# A helical minibinder at an acidic protein surface

A valine flanked by acidic side chains marks the binding site on the target, the Activator of Hsp90 ATPase homologue 1/2-like C-terminal domain-containing protein from Amycolatopsis. All structures and binding effects described here are predicted by computation, and none is measured at the bench.

Target sequence: MSADRELTLTRIFDAPRDLVFRAWTEPELFLGWIGPEGCTGDTADFDVVPGGAWRATMLDQDGGKHGMYGQYTEIAAPERLAFTFVWDDEEAHLDRSRITLTFTDLDGKTEMTFHQTGFTSATQRDDHGVGWTEAFDKIAPLLARSTR

Starting binder sequence: HEEIRELLDEILGIIEEVDEKYAKGDSYVEALVRRMMKLYERAMKKFERLERGGTEEEFEAFEERLKELRARNERRLAKARERYEARQ

The two are predicted to dock like this:
Amino acid sequence: MSADRELTLTRIFDAPRDLVFRAWTEPELFLGWIGPEGCTGDTADFDVVPGGAWRATMLDQDGGKHGMYGQYTEIAAPERLAFTFVWDDEEAHLDRSRITLTFTDLDGKTEMTFHQTGFTSATQRDDHGVGWTEAFDKIAPLLARSTR
Amino acid sequence: HEEIRELLDEILGIIEEVDEKYAKGDSYVEALVRRMMKLYERAMKKFERLERGGTEEEFEAFEERLKELRARNERRLAKARERYEARQ
Repeated sequence: MSADRELTLTRIFDAPRDLVFRAWTEPELFLGWIGPEGCTGDTADFDVVPGGAWRATMLDQDGGKHGMYGQYTEIAAPERLAFTFVWDDEEAHLDRSRITLTFTDLDGKTEMTFHQTGFTSATQRDDHGVGWTEAFDKIAPLLARSTR
Repeated sequence: HEEIRELLDEILGIIEEVDEKYAKGDSYVEALVRRMMKLYERAMKKFERLERGGTEEEFEAFEERLKELRARNERRLAKARERYEARQ
């Protein structure tokens, strides 16, 4: 069992699946929630097709830039999205991971299941867990402002 | 700039409390401690740079940033305590 190299997070949002899916695929929405507490989204460029590249940056509270990128491996709007994830630094190739998102309709709400695999250690998995948890806490208020 | 040093000491003290009281047996809280320490180390580096030539405006902005970091660490302490109590 490789559970210590995988991260699963589940969240329920009071929003339809297409809006929650768009929070991951539309740069303006994505930048509104990405990053741990204290960080803000900066730039994003998403070619949302199978094999398409994605890239984003965020700023920490001191103005430091943090980049990330990957490729989409599966796109089935509004129910499923998968892509690779790499931090953009000199040794990022050692931190390549894979993210799979599933969005299930719950009577007009959305259950989002986030599954990330390919961590090199339990330490890396848990560090990402803190960051994603803090980022996901920002999604609900973002979607409330974006009820479209 | 004794106010800033006091804030840095408070920030570190919160990290130490989370580590001592709540991190054992909870890998999520261990990750919180690592995150908090990274941010503290960046704050210490920023303070060292400001001591070498920062303006009063820069010190004031940095002090406000440290108050925000302390508040963030207080929320992380609360989350760590909540997780610990859920395990009891």

That valine, Val130, shares a target helix with Asp126, Asp127 and Glu134. Nearby lie two target loops, one carrying Pro36 and Glu37, the other Gln61 and Asp62. The binder's second helix rests against the target helix, while its third reaches the loops and Glu134. Each design is made from, and compared with, the best one so far, called the parent.

## The target helix and its neighbouring loops

The first design changes binder glutamate 2 to arginine and arginine 72 to isoleucine, and computed binding goes down. In the parent, Glu2 on the first helix has no lasting contact, whereas Arg72 on the third lies against target Glu37 and hydrogen-bonds to target Gln61. Isoleucine cannot form that bond, but the design has no reliable placement on the target, and the two effects cannot be separated.

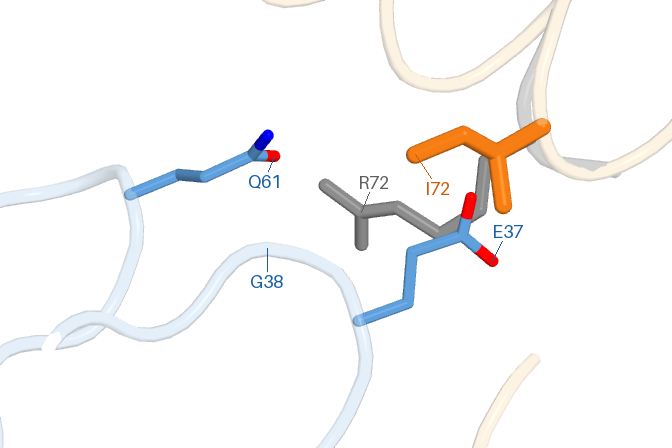
Arginine 72 to isoleucine, overlaid on the parent's pose, with the old side chain gray, the new one orange and target Glu37, Gly38 and Gln61 blue. The close-ups each come from a single predicted structure, whose polar contacts are dashed; the discussion ignores those that don't recur across predictions.

Changing leucine 32 to isoleucine and arginine 34 to glutamine, both on the binder's second helix, also lowers computed binding. The parent's Leu32 rests on target Val130, and its Arg34 forms a salt bridge with target Asp127. The new contacts are uncertain, but neutral glutamine cannot preserve the charge pair, which may explain the decline.

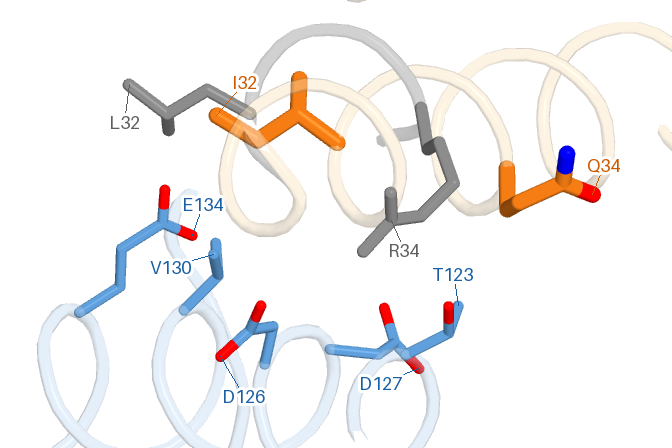
Leucine 32 to isoleucine and arginine 34 to glutamine, with target Asp126, Asp127, Val130 and Glu134.

With binder alanine 31 to methionine and arginine 65 to lysine, computed binding goes down. Ala31 sits against target Asp126, where a longer side chain might be crowded. Arg65, on the third helix, lies along target Gln61 and hydrogen-bonds to its backbone, an arrangement lysine may reproduce poorly. Both explanations are tentative, since the modelled complex is unreliable.

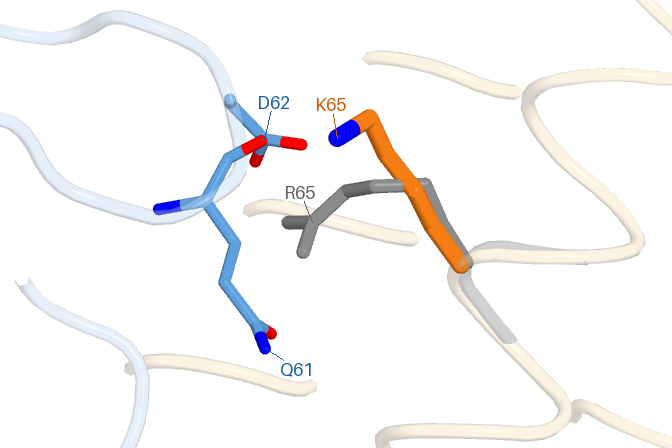
Arginine 65 to lysine, overlaid on the parent's pose beside target Gln61 and Asp62.

Computed binding falls when the binder's third helix takes arginine 65 to aspartate and arginine 75 to histidine. The parent's arginines engage target Gln61 and Glu37 respectively, the latter through a salt bridge. No dependable pose emerges, but trading positive side chains for an acid and a mostly neutral ring plausibly suits these acidic loops badly.

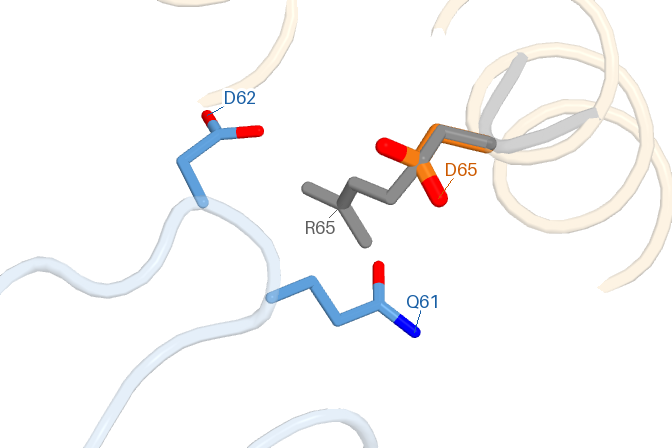
Arginine 65 to aspartate, superimposed on the parent's pose near target Gln61 and Asp62.

The next design combines binder tyrosine 28 to asparagine with arginine 76 to phenylalanine, and its computed binding is lower. Tyr28 on the second helix covers target Val130, and Arg76 on the third pairs with target Glu134. Asparagine offers less nonpolar surface and phenylalanine has no charge, so either could be responsible, although their actual contacts are unresolved.

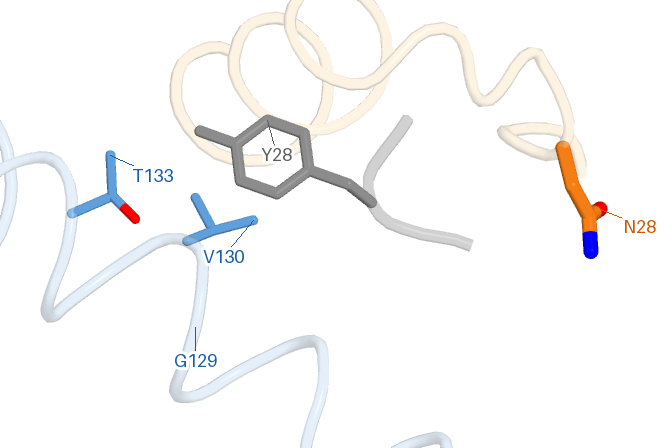
Tyrosine 28 to asparagine, laid onto the parent's pose with target Gly129, Val130 and Thr133.

Binder serine 27 to proline, together with arginine 75 to alanine, takes computed binding down. Proline lacks the hydroxyl of Ser27, a second-helix residue that hydrogen-bonds to target Asp126, and alanine cannot form the salt bridge to target Glu37. These missing polar groups may be why the binder finds no convincing position.

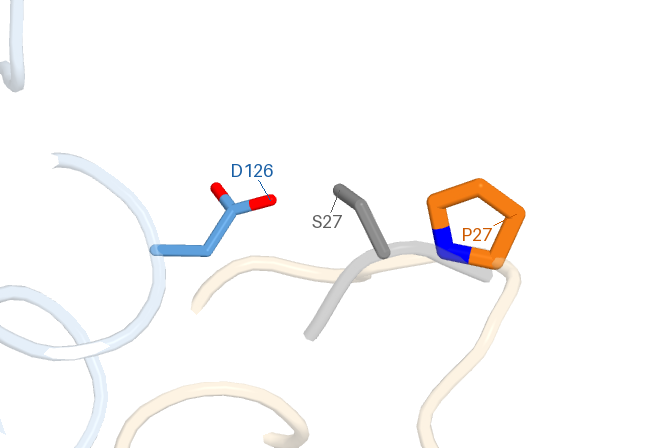
Serine 27 to proline, overlaid on the parent's pose next to target Asp126.

For glutamate 68 to histidine and arginine 76 to histidine, on the binder's third helix, computed binding goes down as well. Glu68 only grazes target Gln61, so the salt bridge between Arg76 and target Glu134 seems the more likely loss. The new pose is too uncertain to confirm this, and the starting binder remains the parent.

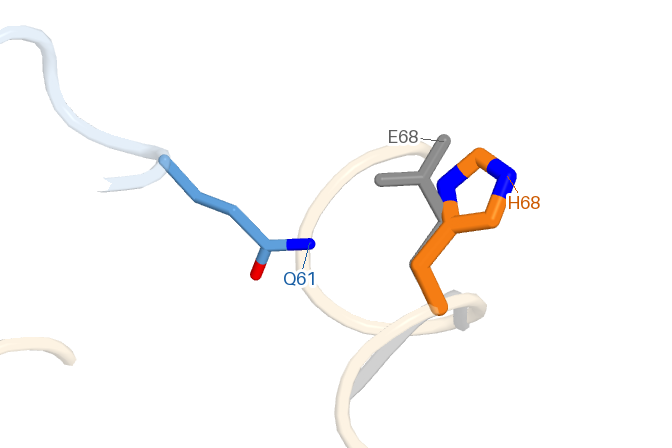
Glutamate 68 to histidine, superimposed on the parent's pose beside target Gln61.

## Around target Pro36 and Asp127

Changing binder arginine 35 to tyrosine and arginine 65 to serine sends computed binding up sharply. On the second helix, Arg35 only brushes target Pro36 and Cys39, whereas Tyr35 settles against Pro36. Ser65 hydrogen-bonds to target Gln61 through its own backbone and gives up the arginine's packing. The binder also shifts, bringing its Arg72 against target Gly38. Aromatic rings pair well with proline, making tyrosine a plausible source of the gain, though this design does not isolate it. Both replacements pass into the new parent.

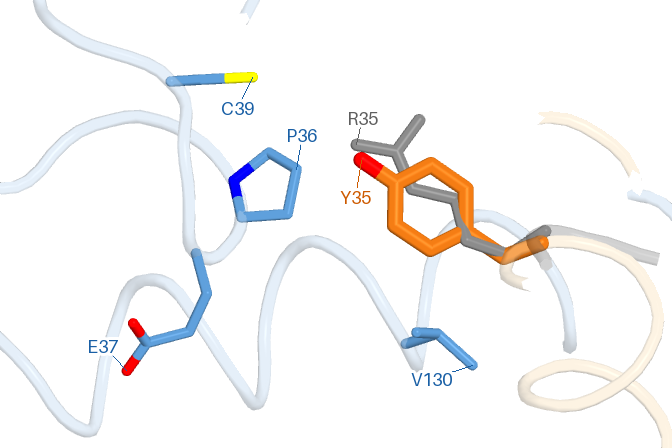
Arginine 35 to tyrosine, with target Pro36, Glu37, Cys39 and Val130.

On this parent, arginine 34 to lysine and arginine 75 to histidine bring computed binding far down. The binder's arginines form salt bridges with target Asp127 and Glu37 respectively. Lysine keeps the charge but has less reach and fewer hydrogen-bond donors, while histidine largely loses the charge. With no trustworthy pose, either remains a possible cause.

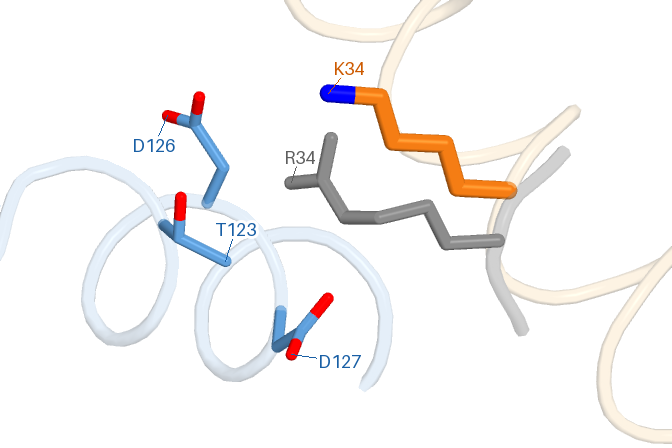
Arginine 34 to lysine, with target Thr123, Asp126 and Asp127.

A large fall in computed binding also follows binder arginine 34 to tyrosine and serine 65 to lysine. Tyr34 makes only glancing contact with target Asp127, where the salt bridge used to be. Lys65 skims target Gln61 and Asp62 without the backbone hydrogen bond. Both binder helices thus lose a polar attachment, which probably accounts for the result.

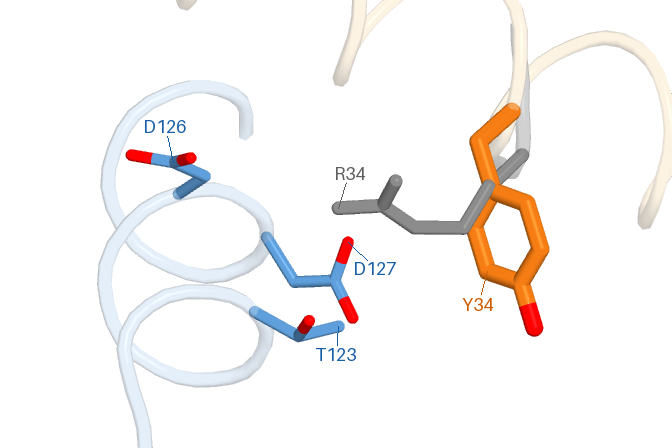
Arginine 34 to tyrosine, shown with target Thr123, Asp126 and Asp127.

## Around target Val130 and Glu134

Binder leucine 32 to isoleucine, paired with arginine 76 to histidine, drives computed binding steeply down. In the parent, Leu32 meets target Val130, while Arg76 both pairs with target Glu134 and hydrogen-bonds to the backbone of target Glu37. A short, mostly uncharged histidine is unlikely to span helix and loop in this way, although the design's own geometry is unsettled.

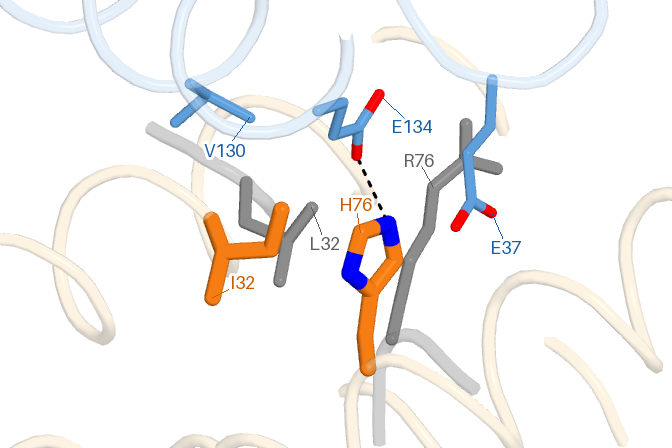
Arginine 76 to histidine and leucine 32 to isoleucine, with target Glu37, Val130 and Glu134.

When binder leucine 32 to isoleucine comes instead with leucine 69 to glycine, computed binding is essentially unchanged. Ile32 maintains the contact with target Val130, and Gly69 on the third helix loses only a faint touch on target Gln61. This tolerance of isoleucine points to histidine 76 as the likely liability in the preceding design. The parent is retained.

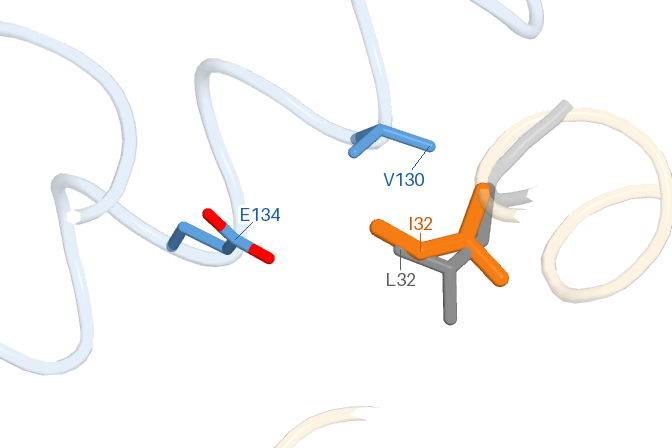
Leucine 32 to isoleucine in the Gly69 design, with target Val130 and Glu134.

Computed binding also holds about level with binder leucine 32 to isoleucine and leucine 69 to arginine. Ile32 again lies against target Val130, and Arg69 gains a salt bridge to target Asp62. The contacts do not explain why this extra charge pair brings no benefit. Neither replacement is carried forward.

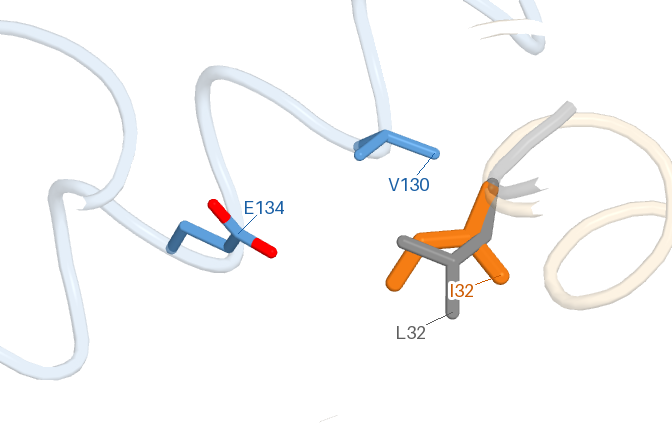
Leucine 32 to isoleucine in the Arg69 design, with target Val130 and Glu134.

## The target loops and Asp126

With binder serine 65 to arginine and arginine 72 to isoleucine, computed binding goes up, and this design becomes the parent. The restored Arg65 keeps the hydrogen bond from its backbone to target Gln61, also bonds to that residue's backbone, and leans on target Asp62. Ile72 stays against target Glu37 but gives up the contacts with Gly38 and Gln61. The fuller engagement at position 65 may outweigh those losses. Isoleucine 72 also appears in the first design, where computed binding falls, so it cannot be assumed to help by itself.

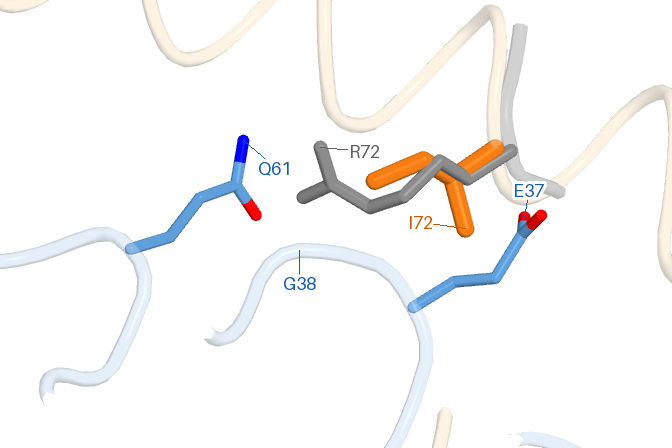
Arginine 72 to isoleucine, with target Glu37, Gly38 and Gln61.

Changing binder arginine 65 to histidine and arginine 76 to lysine lowers computed binding greatly. Histidine may be too short to follow Arg65 along target Gln61 and Asp62, and lysine may pair less well than Arg76 with target Glu134 despite its equal charge. The design cannot be placed with confidence, so both readings are inferences.

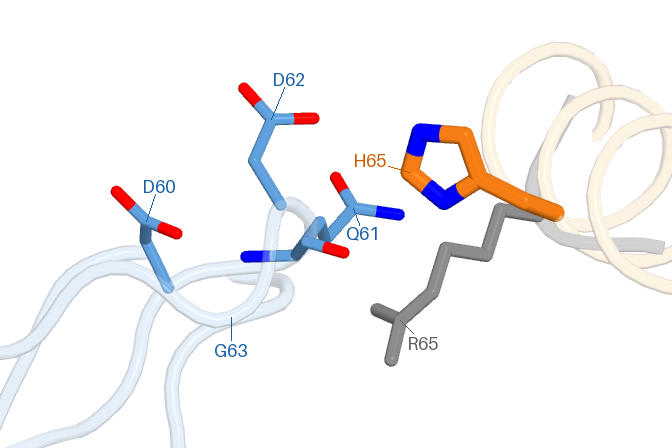
Arginine 65 to histidine, with target Asp60, Gln61, Asp62 and Gly63.

Computed binding goes far down with binder alanine 31 to histidine and leucine 69 to threonine. The parent's Ala31 fits against target Asp126, while its Leu69 scarcely reaches target Gln61. Because position 69 accepts glycine and arginine in earlier designs, crowding by histidine is the likelier cause. No reliable pose confirms it, and threonine could also unsettle the third helix.

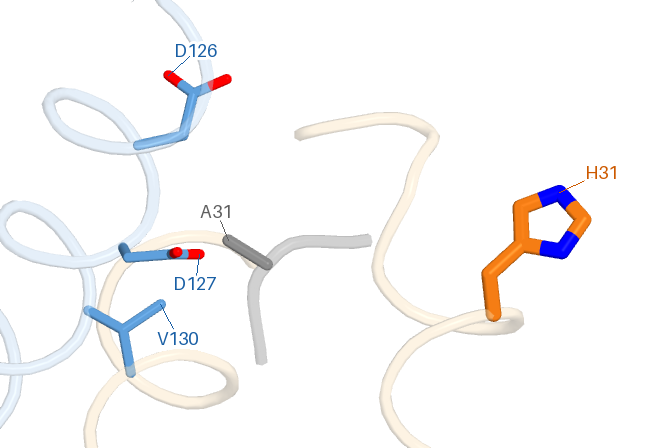
Alanine 31 to histidine, overlaid on the parent's pose with target Asp126, Asp127 and Val130.

## The interface as a whole

The best design carries Tyr35, Arg65 and Ile72, and its computed binding is far above that of the start. Since position 65 returns to its original residue, the net replacements are arginine 35 to tyrosine and arginine 72 to isoleucine. Its interface is predicted with confidence.

Final binder sequence: HEEIRELLDEILGIIEEVDEKYAKGDSYVEALVRYMMKLYERAMKKFERLERGGTEEEFEAFEERLKELRAINERRLAKARERYEARQ

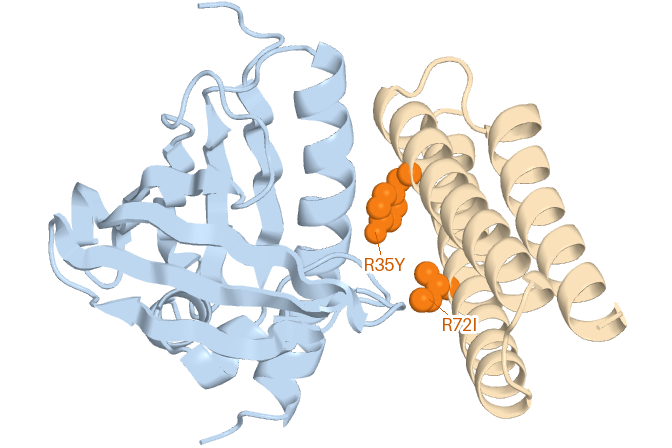
The final complex, with the target pale blue, the binder pale orange and the side chains that differ from the start as orange spheres.

The predictions favor a nonpolar centre bordered by positive charge. On the binder's second helix, aromatic Tyr28 covers target Gly129, Val130 and Thr133, leucine or isoleucine at position 32 meets target Val130, and Tyr35 lies on target Pro36. A small alanine at binder position 31 fits beside target Asp126. On the third helix, the favored combination places Arg65 along target Gln61 and Asp62, and Ile72 against target Glu37.

Around this centre, the modelled salt bridges join binder Arg34 to target Asp127, Arg42 to Asp60 and Asp62, Arg75 to Glu37, Arg76 to Glu134, and Lys79 to Asp137, although binder positions 42 and 79 are never varied. Because replacements come in pairs, each individual preference is provisional. Within that limit, the predictions favor keeping arginine at binder positions 34, 75 and 76, and avoiding bulk at 31, loss of the ring at 28, and lysine, histidine or aspartate at 65.